Reshaping a nanobody against an AraC/XylS-type domain

The target is a helix-turn-helix domain of the AraC/XylS type, from a Niastella protein. The site spans several of its helices and the loops beside them, mixing hydrophobic and charged side chains.

Target sequence: MNKDEPQPEADSANVDLIRSRLNNFMLQQQPFLKPHYKLKDLAEDLQMPLHQLSAFLNKRLGMHFTDYLNQFRIKYCEDLIKNEKPGKINMKDLVAKCGFHNRNTFTTAFKKFTGKTPSDYVRNRLYM

Starting binder, a 112-residue nanobody: EVQLVESGGGLVQAGGSLRLSCVASGIDIGSRIMAWYRQPPGNERDWVATIWFRGSNYADSVKGRFTVSRDNAKNTLYLQMNSLEPEDTATYYCWDFFADIWGQGTLVTVSS

Predicted structure:
């Protein structure tokens, strides 16, 4: 039914399709693992006007781009922690592997989305 | 299999209050980003509120009137709706972001 390229002025019936296409792109291509990946880069990758992508995220997903991006990063980070032995977890490597530029933004995002600091999360994973 | 079941909808007079529930199975909502959406009759589905562990965000049209919350022990997401207006009339859905799963919805009708 739909083509691979952006549809002109999609009505509200296409909102769920656009949402699924966006999330599938994020999960399949994992662009969130790139440090400094910006809203402009996502708009280019999806071949969508930047303003329309920003409006979609805010009005249809209720998220600013940074929160949208970081939740994928933190989910990926949780998976890395679960698959690694606790004594082998290196925080600098974890920050970089999850697409963060620095430890502070990583820790803030991790706590926002999991309720725990990364160190506490690693220590308490037995409860997972 | 992930399932979300909304309840608590009904007919209420303008100015009234209602609390919606969304019972989840197959996921632990305490570790998920969850949201409420609503679809007014004949219109598109609109975002209402999003909740994650240490925060929530609201559409401007419901700020100060609606509160999203969860009870992890009951694996249930709530939407407390106060000061209801006729424009709040809609079918309300809960949504699990990562599973991309919706419930079947619960109808809220606000009469003047």
């Amino acid at each position: 039914m739909n083509k691979d390229e952006p549809q002109p002025e999609a009505d509200s019936a296409n909102v769920d399709l656009i949402r699924s296409r966006l999330n599938n792109f994020m999960l399949q291509q994992q662009p969130f693992l790139k440090p400094h990946y910006k809203l402009k880069d996502l708009a280019e990758d999806l071949q969508m006007p930047l303003h329309q992508l920003s409006a979609f995220l805010n009005k249809r997903l209720g998220m600013h781009f940074t929160d949208y991006l970081n939740q994928f990063r933190i989910k990926y980070c949780e998976d890395l922690i679960k698959n690694e032995k606790p004594g082998k977890i290196n925080m600098k490597d974890l920050v970089a592997k999850c697409g963060f530029h620095n430890r502070n933004t990583f820790t803030t995002a991790f706590k926002k989305f999991t309720g725990k600091t990364p160190s506490d999360y690693v220590r308490n994973r037995l409860y997972m | 299999e992930v399932q979300l079941v909304e309840s608590g909808g009904g007919l209420v007079q303008a100015g009234g209050s209602l609390r919606l529930s969304c019972v989840a199975s197959g996921i632990d909502i305490g570790s998920r980003i969850m949201a409420w959406y609503r679809q007014p009759p004949g219109n598109e589905r609109d975002w209402v509120a999003t909740i994650w562990f240490r925060g929530s965000n609201y559409a401007d049209s419901v700020k100060g009137r609606f509160t999203v919350s969860r009870d992890n022990a009951k694996n249930t997401l709530y939407l407390q709706m106060n000061s209801l207006e006729p424009e709040d009339t809609a079918t309300y859905y809960c949504w699990d972001f990562f599973a991309d799963i919706w419930g079947q919805g619960t109808l809220v009708t606000v009469s003047s």

All structures and effects on binding here are computed, and none has been tested experimentally. Numbering runs sequentially along each chain rather than following an antibody scheme. Mutations are always in the binder, and each candidate is compared with the parent, the best design so far.

1. Computed against the starting parent, Ile33Val + Phe97Gly is flat for binding. In CDR1, Val33 keeps target Gln71 and adds Met63 and Phe113. In CDR3, glycine gives up the ring that lay against target Met63, Tyr68, Gln71 and Phe72. Gain and loss may cancel, and the parent stays.

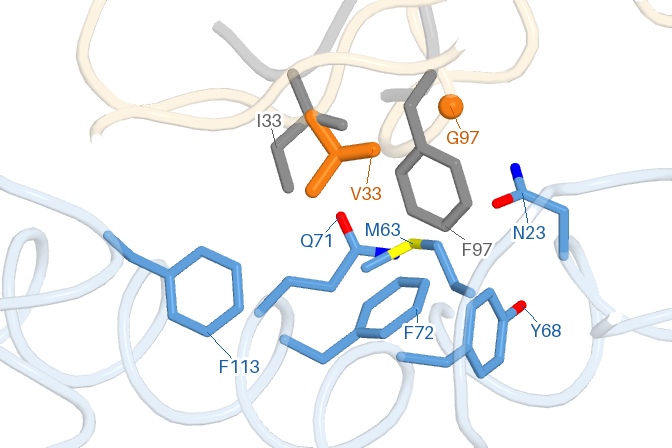
Ile33Val and Phe97Gly near target Met63, Gln71 and Phe113, with old side chains gray, new ones orange and target residues blue. Each close-up shows one of several predicted models, with close polar atoms joined by dashes; some don't hold up in repeat predictions, and the text doesn't count them.

2. Introduced into the parent, Thr50Val + Asp100Thr produces a predicted loss in binding. No reliable pose emerges. Thr50 in CDR2 only grazes target Leu61, Gly62 and Met63, while Asp100 in CDR3 forms a salt bridge with target Arg19. Losing either the hydroxyl or the charge could matter.

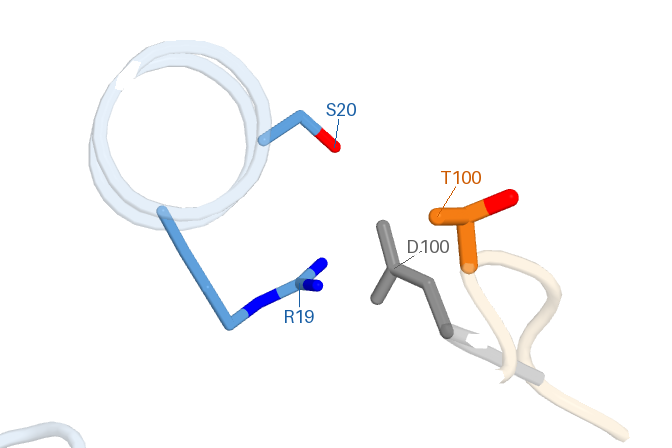
Asp100Thr laid onto the parent's pose, beside target Arg19 and Ser20.

3. Predicted affinity following Arg32Leu + Ile33Val + Trp52Tyr + Phe97Tyr increases sharply. Arg32 has no steady partner, whereas Leu32 settles against target Ile74, Lys75 and Phe113, plausibly suiting their nonpolar carbons. Val33 again reaches target Met63 and Phe113, and Tyr52 in CDR2 adds Met63 and Asp67. Tyr97 keeps the old ring's contacts and hydrogen-bonds to target Asn23. All four carry forward, with the credit undivided.

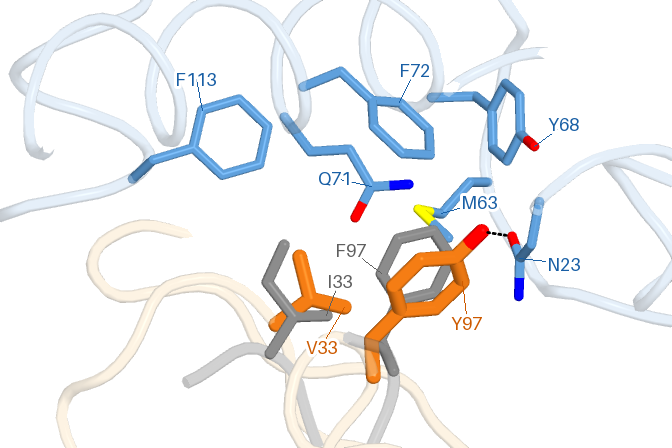
Phe97Tyr and Ile33Val among target Asn23, Met63, Tyr68 and Phe113.

4. With Phe53Gln + Tyr97Leu, the binder is expected to grip the target worse. In CDR2, position 53 loses its backbone hydrogen bond to target Lys112 and its contact with Gly115. Leu97 still bonds to target Asn23, now through its backbone, but no longer reaches Phe72. Thinner packing may explain the decline.

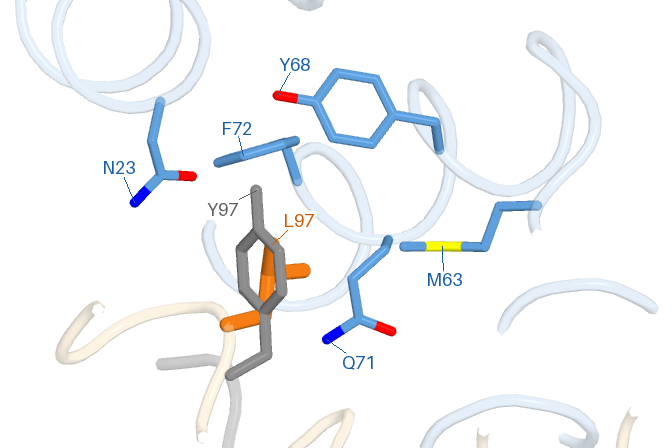
Tyr97Leu with target Asn23, Met63, Tyr68 and Phe72.

5. Ile29Tyr + Arg54Val is worth a look, because it improves modelled binding. Position 29 in CDR1 has no steady contact either way. Arg54 in CDR2 sits close to the like charge of target Lys111, and valine removes that pairing while keeping the backbone hydrogen bond to Lys112. Reduced repulsion is a plausible reason, and both mutations join the parent.

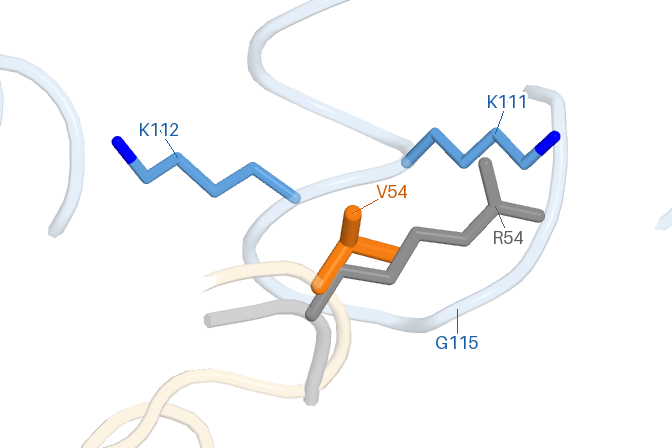
Arg54Val beside target Lys111, Lys112 and Gly115.

6. Computed against the parent, Phe53Trp + Tyr97Phe + Asp100Val leaves binding about level. Trp53 reproduces the phenylalanine's contacts. Phe97 loses the hydrogen bond to target Asn23 and rests on Leu61 and Met63, while Val100 gives up the salt bridge to target Arg19. Neither polar link seems indispensable here, but the parent is retained.

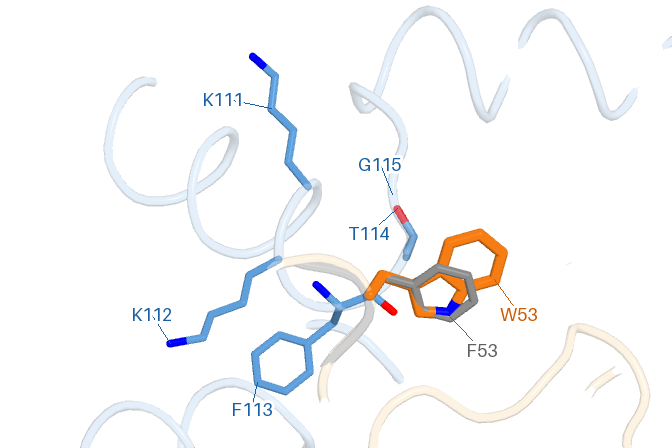
Phe53Trp along target Lys112, Phe113, Thr114 and Gly115.

7. Introduced into the parent, Leu32Arg + Tyr52His + Asn57Ile + Phe98Trp produces a large predicted loss in binding. The complex cannot be modelled confidently. In the parent, Tyr52 hydrogen-bonds to target Asp67, Asn57 to the target Gly62 backbone, and both Leu32 and Phe98 touch target Lys75. Placing arginine near that lysine may hurt, but any of the four could contribute.

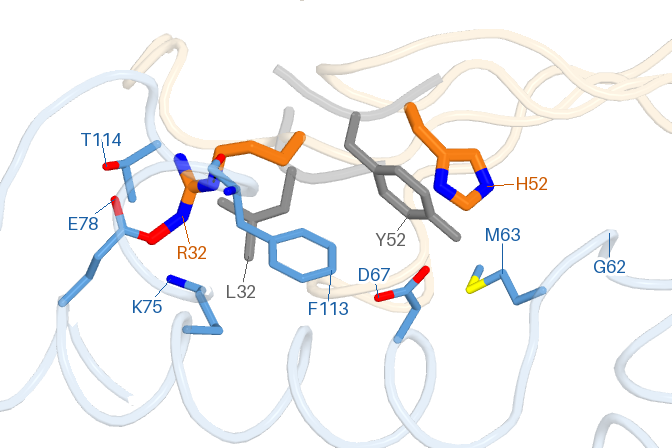
Tyr52His and Leu32Arg with target Met63, Asp67, Lys75 and Phe113.

8. Expected affinity following Thr50Gln + Phe53Asp decreases steeply. There is no dependable pose to inspect. Glutamine's extra length may disrupt the parent's hydrogen bond from Thr50 to the target Gly62 backbone. Aspartate puts a charge, costly to strip of water, where a ring lay along target Phe113, Thr114 and Gly115.

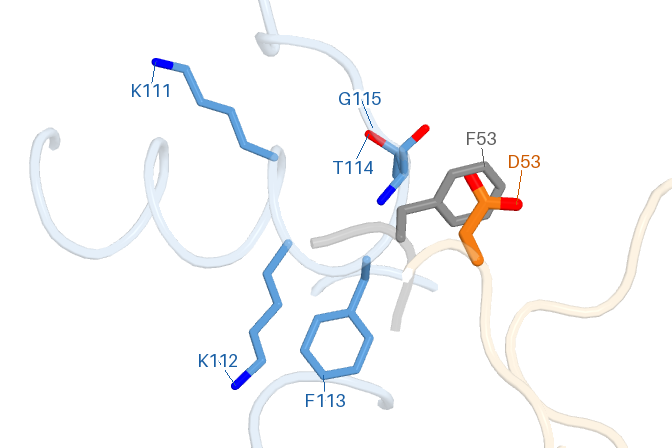
Phe53Asp near target Lys112, Phe113 and Thr114.

9. With Gly30Asn + Phe53Gln + Phe98Ile, the binder is predicted to grip better. Asn30 in CDR1 just brushes target Glu78. Gln53 this time keeps all the ring's contacts, including the backbone bond to target Lys112. Ile98 in CDR3 holds target Gln71 and Lys75 but releases Phe72, and binder Tyr97 switches its hydrogen bond from target Asn23 to the Leu61 backbone. The contacts don't clearly explain the gain. This becomes the parent.

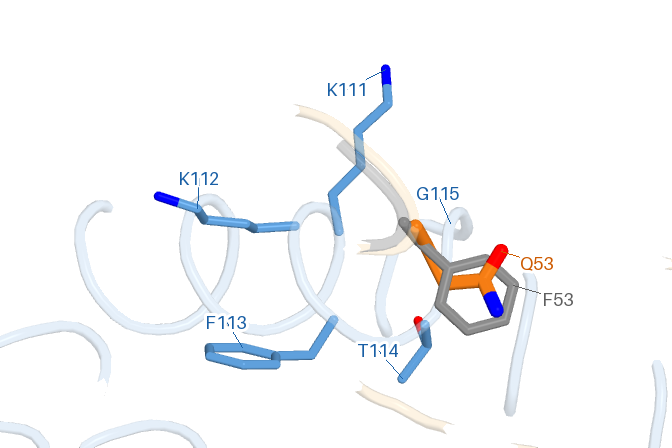
Phe53Gln against target Lys112, Phe113, Thr114 and Gly115.

10. Leu32Asn + Thr50Tyr deserves a look, because it severely impairs computed binding. Asn32 trades contact with target Lys75 for a hydrogen bond to Glu78. Tyr50 keeps the bond to target Gly62 and leans on Met63, while binder Val33 and Tyr52 both lose that methionine. The bulky newcomer may be crowding out its neighbors.

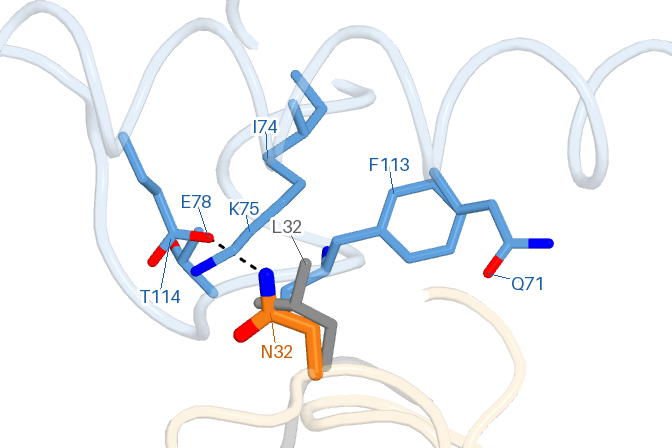
Leu32Asn with target Lys75, Glu78 and Phe113.

11. Computed against the parent, Leu32Tyr + Val33Leu + Tyr97Gly + Ile98Ser is negative for binding. Tyr32 adds hydrogen bonds to target Glu78 and the backbone of Ile74 and Lys75. However, Leu33 loses target Phe113, and Gly97 and Ser98 make no steady contacts. Stripping CDR3 of this packing probably outweighs the new bonds.

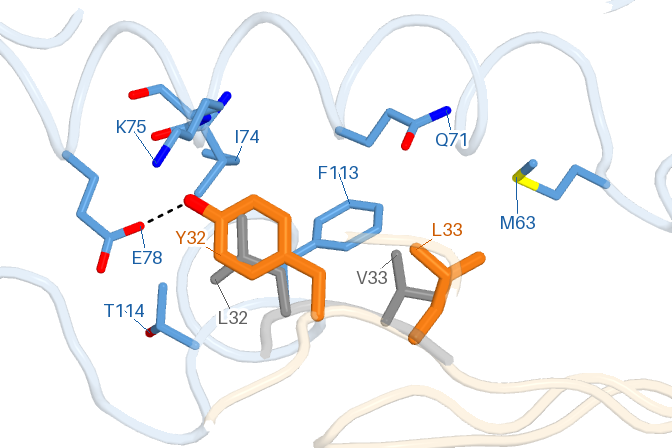
Leu32Tyr and Val33Leu among target Met63, Ile74, Glu78 and Phe113.

12. Introduced into the parent, Ala99Arg + Asp100Gln produces a predicted gain in binding. Position 99 in CDR3 has no steady partner before or after. Asp100 no longer holds its salt bridge in this parent, so replacing it may cost little, and neutral Gln100 rests against target Asn23. Binder Glu44 also picks up target Asp11. These small changes only partly explain the result, and both mutations are kept.

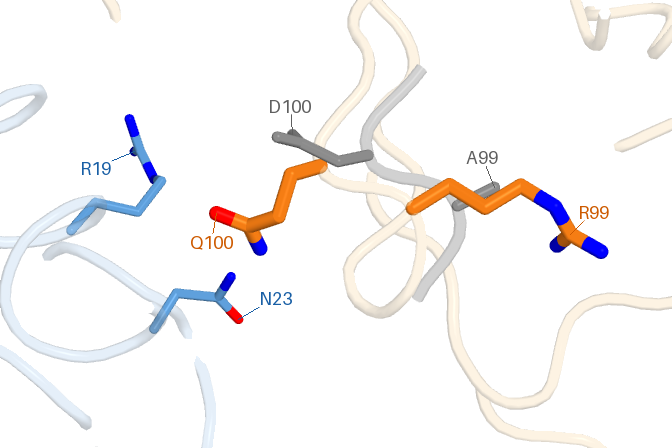
Asp100Gln and Ala99Arg with target Arg19 and Asn23.

13. Modelled affinity following Val33Ala + Gln53Asn + Tyr97Leu + Ile98Phe decreases. Asn53 adds a hydrogen bond to the target Phe113 backbone, and Phe98 exchanges target Gln71 for Phe72. But Ala33 loses target Met63 and scarcely reaches Phe113, while Leu97 lets go of target Leu61. Smaller side chains at 33 and 97 may leave the interface underfilled.

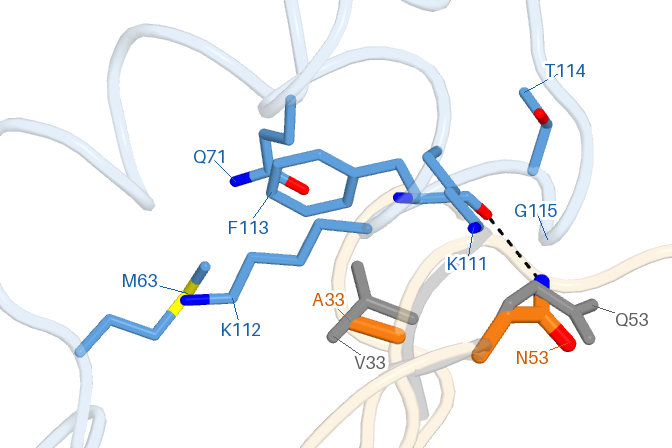
Gln53Asn and Val33Ala near target Met63, Lys112 and Phe113.

14. With Leu32Met + Val54Glu + Asn57Ile + Tyr97Leu, the binder is expected to grip far worse. The pose is too uncertain to read. Glutamate might seem a match for target Lys111 and Lys112, but the mutations also replace Leu32, the lightly touching Asn57, and Tyr97 with its bond to target Leu61. The cause remains unresolved.

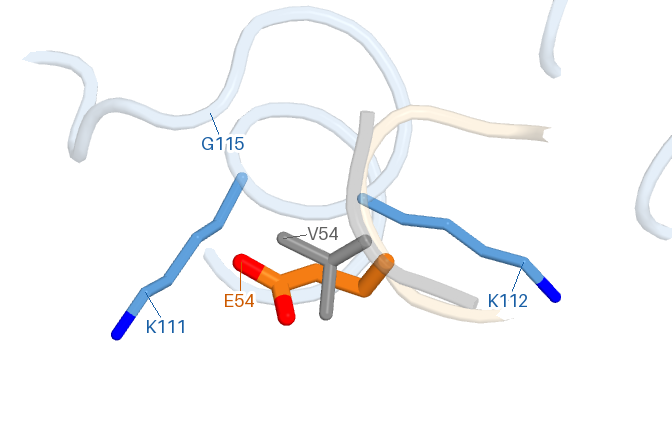
Val54Glu laid onto the parent's pose, beside target Lys111 and Lys112.

15. Val33Thr + Val54Thr is worth examining, because it weakens predicted binding. Each swaps a methyl for a hydroxyl with little change in shape. Thr54 keeps the backbone bond to target Lys112, but Thr33 only skims Met63, Gln71 and Phe113, and binder Leu32 loses Phe113 too. This suggests the patch prefers a nonpolar partner.

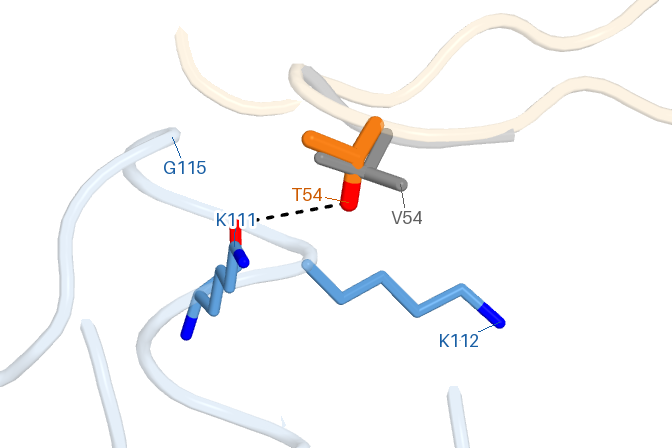
Val54Thr next to target Lys111, Lys112 and Gly115.

16. Computed against the parent, Leu32Val + Gln53Ile is strongly negative for binding. No trustworthy pose results. Shorter valine may fall short of target Ile74, Lys75 and Phe113, and isoleucine's branching near the backbone could disturb the hydrogen bond to target Lys112. Both ideas are conjecture.

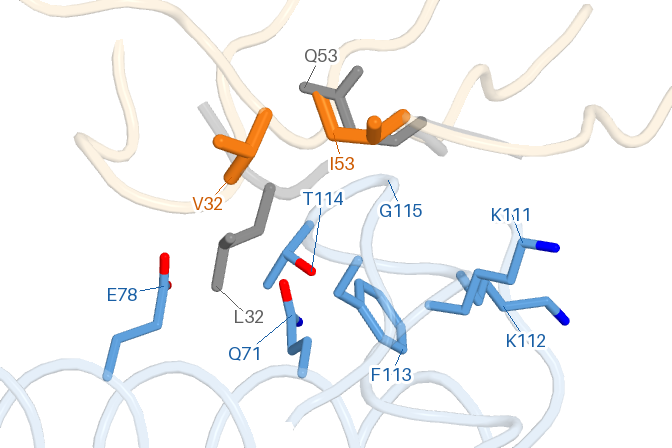
Gln53Ile and Leu32Val with target Glu78, Lys112 and Phe113.

The best design is candidate 12, which accumulates the mutations of candidates 3, 5, 9 and 12. It is predicted to bind far better than the start, with a confidently modelled interface.

Final sequence: EVQLVESGGGLVQAGGSLRLSCVASGIDYNSLVMAWYRQPPGNERDWVATIYQVGSNYADSVKGRFTVSRDNAKNTLYLQMNSLEPEDTATYYCWDYIRQIWGQGTLVTVSS

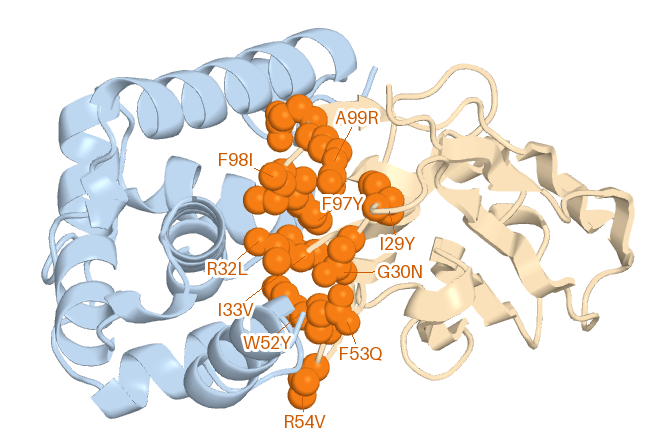
The final complex, with the target pale blue, the binder pale orange and side chains that differ from the start as orange spheres.

The predictions favor nonpolar cover over target Met63, Ile74 and Phe113, supplied by binder Leu32 and Val33. They favor tyrosine at 52, which packs while bonding to target Asp67, and uncharged residues at 53 and 54 whose backbones pair with target Lys112. Small Thr50 and framework Tyr37 bond to the target backbone at Gly62 and Arg60, while binder Glu44 forms a salt bridge with Arg60.

In CDR3, the models favor an aromatic ring at 97 over target Leu61 and Met63, a hydrophobic side chain at 98 against Gln71 and Lys75, and neutral Gln100 by Asn23. Binder Trp95 and Trp102 flank target Arg19.

They argue against positive charge beside target Lys75 or Lys111, replacing Thr50, shrinking or adding polarity at 32 and 33, and leucine at 97. Since every mutation comes with others, these preferences are inferences. Repeatedly, though, extra hydrogen bonds fail to rescue predicted binding when nonpolar packing is lost.